Q: The target is a DUF3540 domain-containing protein from Thiocapsa roseopersicina: MQTSNAAFHPMEADHSLYLGPGRVVAVTPAKLKIAVTEQCEWAQLALGYPYRARIGDTVLAIAQNGSWYVIGVLSGNGDTVLSVPGDLKLSAPRGRIDLVAAKGMRLRSPRLVIHTDAMSVIAKSIQETFEYAARTIKDAFDLRAGWIRTTVDRDFRVRADRIVQRAQDEVKLDGRKIHLG

The starting design is a 65-residue minibinder: GSSRIRRIRAAVAELSFNFSMAGPEKLKELEAAAKILARVAKKNGDDYSYDEVEKLLERIKKRSR

The predicted pose of the binder on its target:
């Protein structure tokens, strides 16, 4: 008796075919053991990144004829690590890249280059430490602060066509020699 | 039903993402998973997803050479 449901008679391939969730119950470097409905299966990772699974994570699994693969992570509390043996390129030539983290972000490299037409930094605090720093501003540099302290061990040089300094209370200049003229 | 088709389309997106991120050491697993997904799509009558997965399979095989 042939039915319209093709899974019914050459049914071993249809019944052994799976796409759905699996819960991680054991982890090795190469495979995850996943609980799928009423059974556990060892699954290989078909992910584009090195997923560091934890027991209790829910993954998206696909299978045929006893061969199981993890093709996604649906939920979990474990670390996810992306580590590649060569270069990594992230590109959105028609879109954008968003990086969002609730607890923090770190960038570490011997070299960082940022090239952009516009840059905005909004933070409650900034701390920078350099052995050398150079800043070139073609048009205007506007600085507003509640107070500014500048300490220089050697020369502090200022050059402009015009210098204007105004204080509501006091301008104090102190040194062994003061040259005006 | 329609929930099966939505699941299949999500899996196509997952495989495409994983292929875009993968190094050569994962191409065999990605190819195997894509072949299975093509079978899932065909069994469920999802011709759109089947065509998308076959395109993905072609790209995986080309890169595996």

Where do they meet?

A: Binder helices 1 and 2 lie against target strands bearing L19, I62, Y69 and I71, and against the target loop from A46 to Y49. Every structure and outcome here is computed, with no assay behind it. Each variant is compared with the working design, the best one so far.

Q: The binder's K26, in helix 2, hydrogen-bonds to the backbone of target L45. Is the K26A variant predicted to bind better, worse or the same?

A: About the same. Alanine loses the bond and only grazes target L47. A bond from a flexible lysine is probably worth little here. The working design keeps K26.

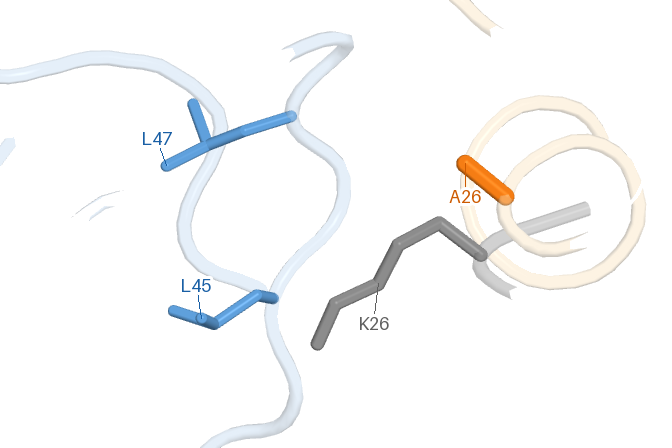
K26A beside target L45 and L47, with the old side chain gray, the new one orange and target residues blue. These views use one predicted model apiece and draw its polar contacts as dashes; the discussion ignores those that don't recur across predictions.

Q: In binder helix 1, F17 rests on target Y49. Hypothetically, would F17L make binding worse or better?

A: Neither, in the prediction. Leucine makes no lasting target contact, but the binder's M21 now reaches Y49, which may compensate. F17 stays.

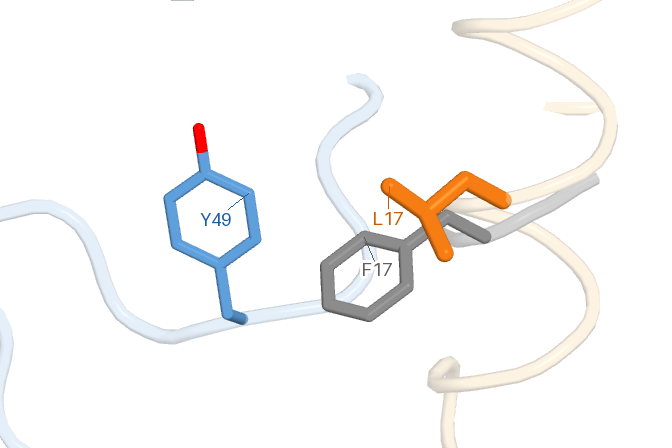
F17L with target Y49.

Q: Its neighbor N18 sits against target L47 and G48 and hydrogen-bonds to the backbone of G48 and I71. Does N18D strengthen predicted binding?

A: No, it gets weaker, so N18 stays. Aspartate keeps the L47 contact and the G48 bond but loses the I71 bond, and binder A33 leaves target Y69. Asparagine's side chain can both donate and accept hydrogen bonds, whereas charged aspartate only accepts, which likely explains the loss.

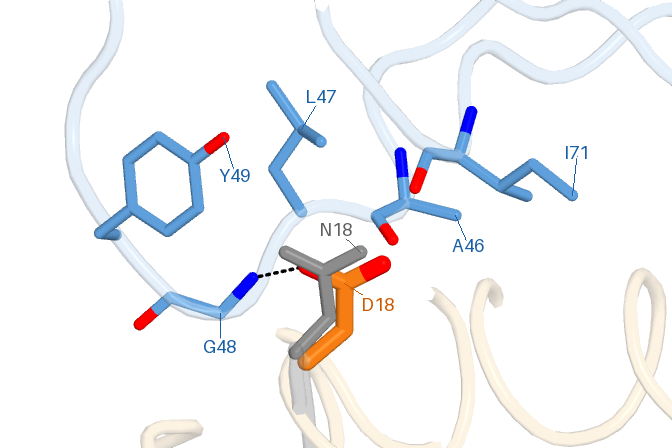
N18D with target A46 to Y49 and I71.

Q: I36, in binder helix 2, nestles among target I62, A63, Q64 and Y69. Does the I36N variant hold on more tightly?

A: Seemingly not; its predicted grip loosens greatly, and it is set aside. No reliable placement emerges, so its contacts are unknown. Presumably a polar amide is too costly to bury against that largely nonpolar patch.

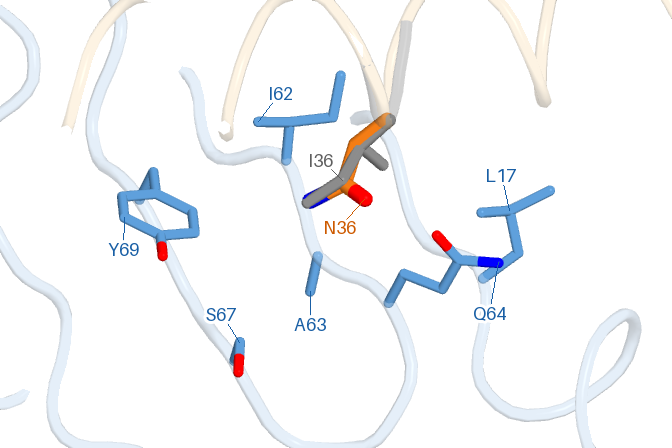
I36N laid onto the earlier design's pose, near target I62, A63, Q64 and Y69.

Q: Back to the binder's F17, on target Y49. Is F17D an upgrade or a downgrade?

A: A predicted downgrade, and it is dropped. Aspartate loses touch with the target and binder M21 meets Y49, just as with leucine, so contacts don't explain the difference. Aspartate's charge or its poorer fit in a helix may be responsible.

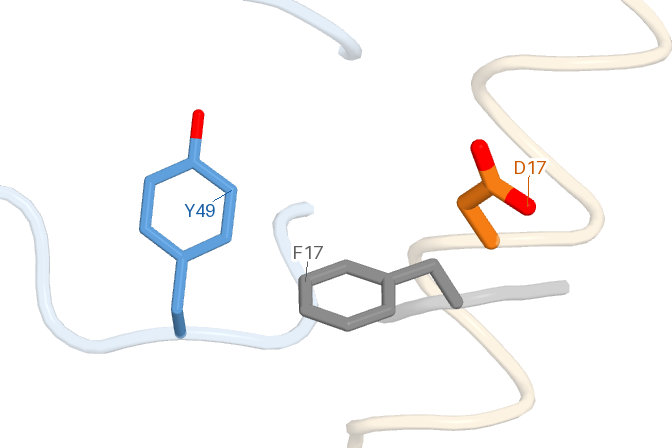
F17D with target Y49.

Q: V40, in binder helix 2, lies against target L17 and L19. Is V40S better, worse or the same?

A: Worse, by prediction, and the binder's placement becomes uncertain. Small, polar serine probably cannot cover those leucines as valine does. V40 stays.

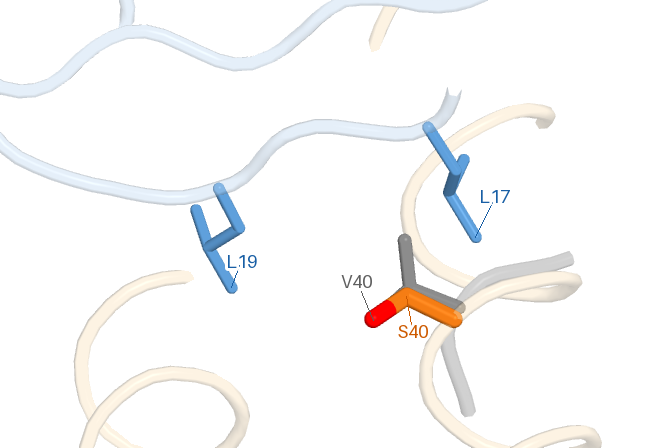
V40S with target L17 and L19.

Q: The binder's E14, in helix 1, just brushes target L60, I71 and G72. Would E14L hurt or help?

A: It is predicted to help greatly, and this variant becomes the working design. Leucine still only brushes those residues. Elsewhere, binder M21 gains target L82 and L88, while binder N18 stops leaning on G48 but keeps its bond there. The light contact alone doesn't explain so large a gain; plausibly, removing a charge beside nonpolar residues lets the helix settle better.

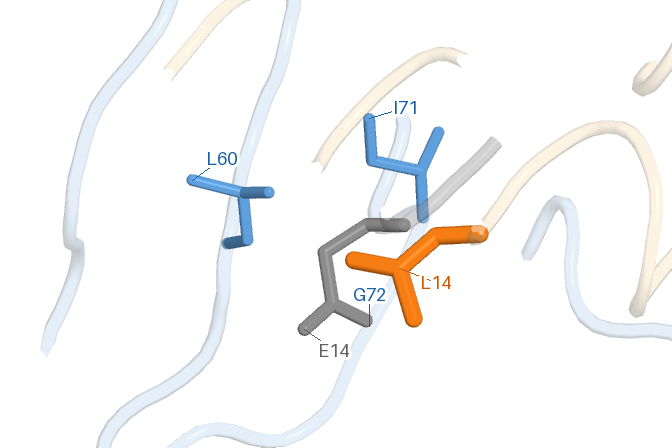
E14L with target L60, I71 and G72.

Q: Binder N18 now bonds to the backbone of target A46, G48 and I71, and touches L47. Does N18L strengthen binding?

A: No, predicted binding gets much weaker, so N18 stays. Leucine touches target L47, Y49 and I71, but its side chain cannot hydrogen-bond. Binder K43 gains target L17, while F17, M21 and E29 each lose a contact. Nonpolar packing apparently cannot make up for leaving those backbone groups unpartnered.

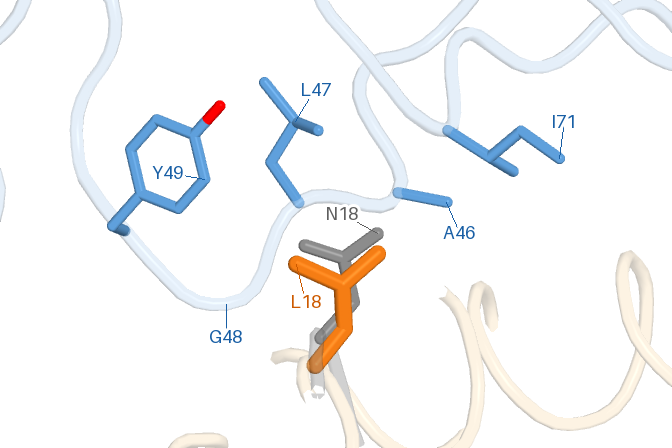
N18L with target A46 to Y49 and I71.

Q: Binder F17 still rests on target Y49. Does the F17Y variant hold on more tightly?

A: Seemingly not; its modelled grip loosens, and F17 is retained. Tyrosine keeps the Y49 contact, but binder M21 loses target L82 and L88. The added hydroxyl may disturb that neighboring packing. Together with aspartate, it hints that polar groups suit this position poorly.

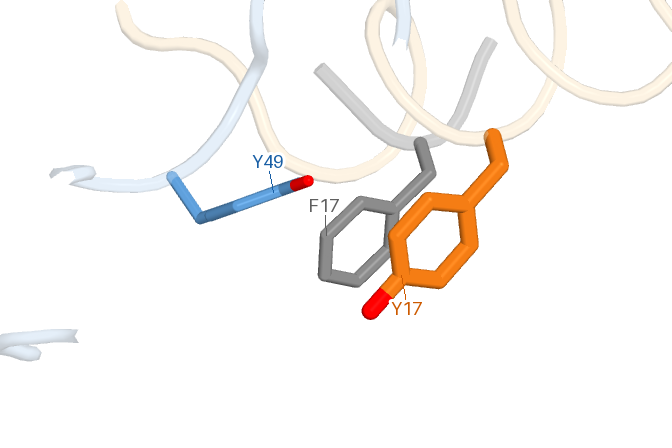
F17Y with target Y49.

Q: Is N18I an upgrade or a downgrade, at the binder position that bonds to target A46, G48 and I71?

A: A large predicted downgrade, with no dependable pose, and it is discarded. Like leucine, isoleucine lacks the amide, and its branching near the backbone may add crowding. Every replacement here points to a need for asparagine's hydrogen bonding.

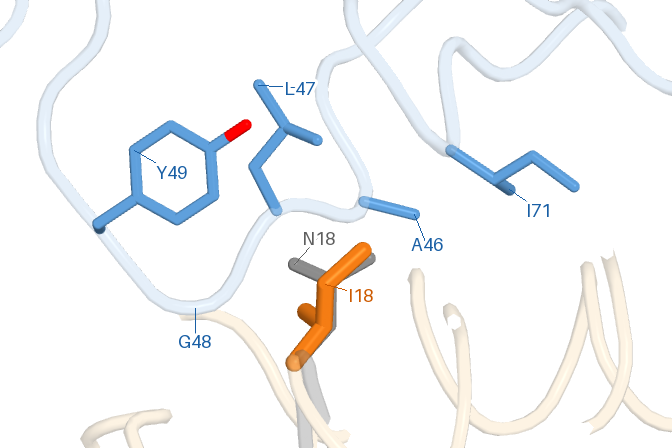
N18I laid onto the earlier design's pose, with target A46 to Y49 and I71.

Q: The binder's L14 lightly touches target L60, I71 and G72. Is L14G better, worse or the same?

A: Predicted to be worse, so L14 stays. Glycine makes no stable target contact and tends to loosen helices. This suggests that leucine offers more than the absence of charge, perhaps nonpolar cover, helix stability or both.

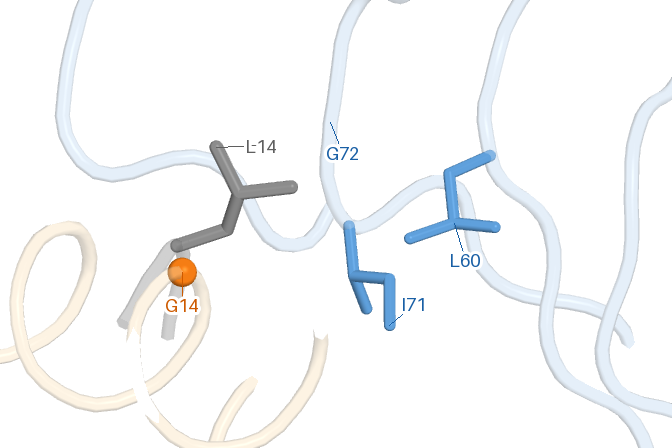
L14G with target L60, I71 and G72.

Q: G23, in the binder loop between helices 1 and 2, has no persistent target contact. Would G23Q make binding worse or better?

A: Neither, as computed. Glutamine skims target P85, and binder N18 leans on G48 again. The new side chain probably stays mostly in solvent, contributing little. G23 stays.

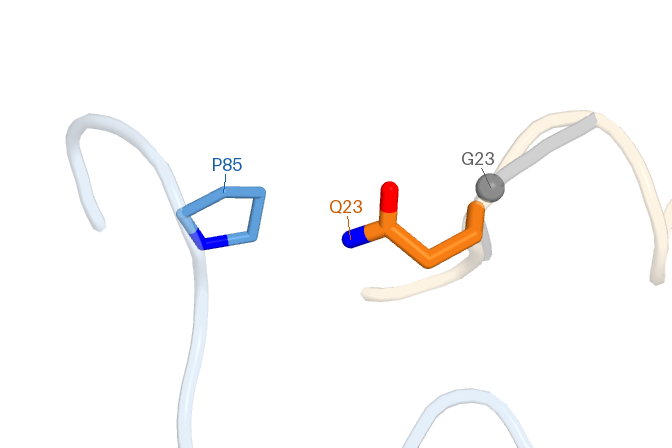
G23Q with target P85.

Q: Next door, binder A22 grazes target G48. Does A22Y strengthen binding?

A: No, it is expected to weaken it, and A22 stays. Tyrosine only skims target P85. Binder N18 regains its packing against G48, and binder K26 loses its bond to L45. That bond seemed dispensable earlier, so a likelier cause is a bulky ring shifting the loop without finding a pocket.

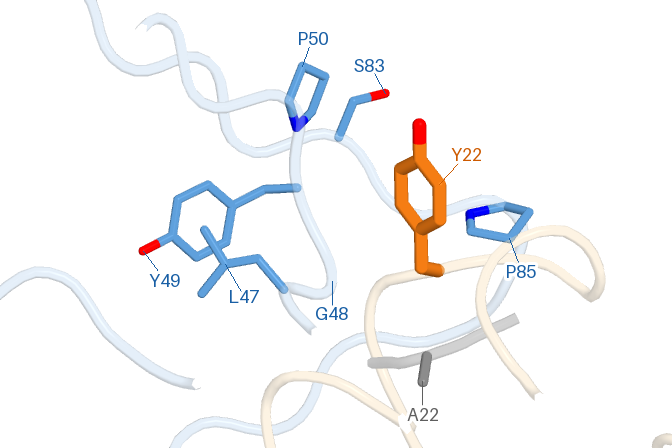
A22Y with target L47 to P50, S83 and P85.

Q: E29, in binder helix 2, lies against target Q44, A46 and Y69. Does the E29N variant hold on more tightly?

A: Seemingly yes, in the prediction, and it becomes the working design, carrying L14 along. Asparagine keeps those contacts and hydrogen-bonds to the backbone of target L45, which binder K26 releases. Binder N18 trades its A46 bond for packing against G48, and binder K43 reaches target L17. A short, neutral amide probably suits this strand edge better than a charged glutamate.

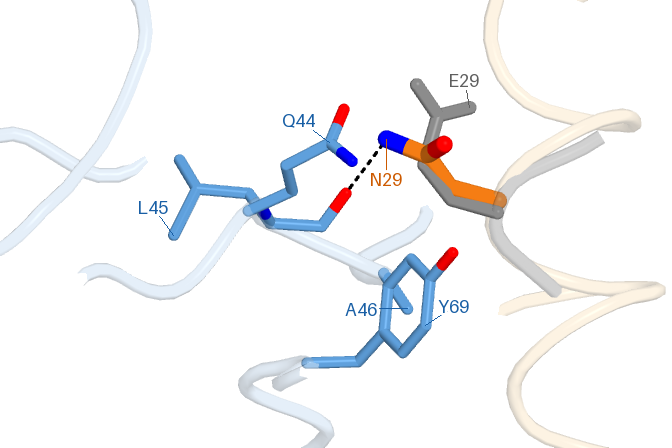
E29N with target Q44, L45, A46 and Y69.

Q: Beside it, binder L30 sits on target A46. Is L30W an upgrade or a downgrade?

A: A computed downgrade, so L30 stays. Tryptophan makes only glancing contact with A46. Binder N18 swaps back from packing against G48 to bonding with A46, and binder K43 leaves target L17. The large ring likely fits poorly and nudges the helices.

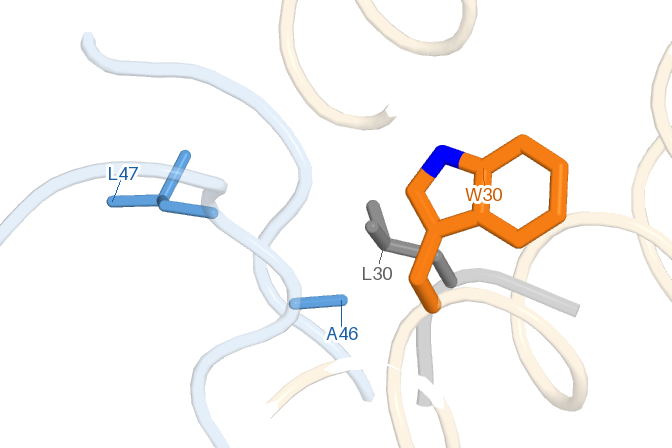
L30W with target A46 and L47.

Q: L37, also in binder helix 2, presses on target I62. Is L37M better, worse or the same?

A: About the same, by prediction. Methionine keeps the I62 contact, suggesting that a nonpolar side chain of similar size serves equally well. L37 stays.

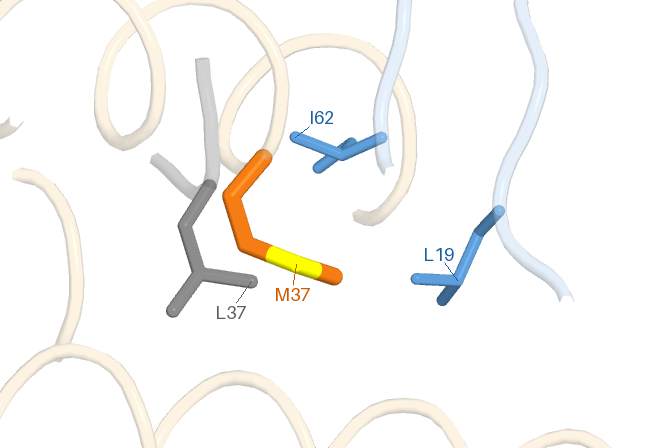
L37M with target L19 and I62.

Q: Which design comes out best overall?

A: The one carrying E14L and E29N, which is predicted to bind far better than the start, with a confidently modelled interface: GSSRIRRIRAAVALLSFNFSMAGPEKLKNLEAAAKILARVAKKNGDDYSYDEVEKLLERIKKRSR

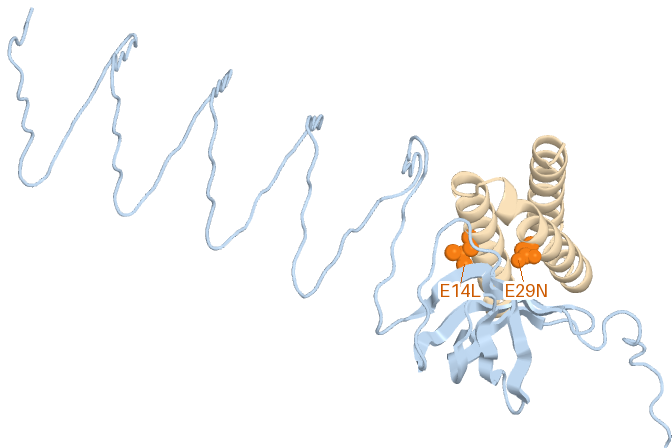
The whole final complex, with the target pale blue, the binder pale orange and the side chains changed from the start as orange spheres.

Q: What does this target want from a binder?

A: The predictions favor nonpolar cover combined with neutral amides that bond to the target's backbone. The binder's N18 partners the backbone of target G48 and I71, and its N29 that of L45. Asparagine is especially favored at 18, where aspartate, leucine and isoleucine all fall short.

For nonpolar cover, they favor binder I36 against target I62 and Y69, V40 against L17 and L19, and L14 near L60 and I71. Binder position 37 takes leucine or methionine, and 17 takes phenylalanine or, in the starting design, leucine. Binder A11, L15, M21, A32 and A33 also pack against the target, though no mutation tests them.

Binder positions 23 and 26 look tolerant. The predictions disfavor polar replacements at 17, 36 and 40, glutamate or glycine at 14, and bulky rings at 22 and 30.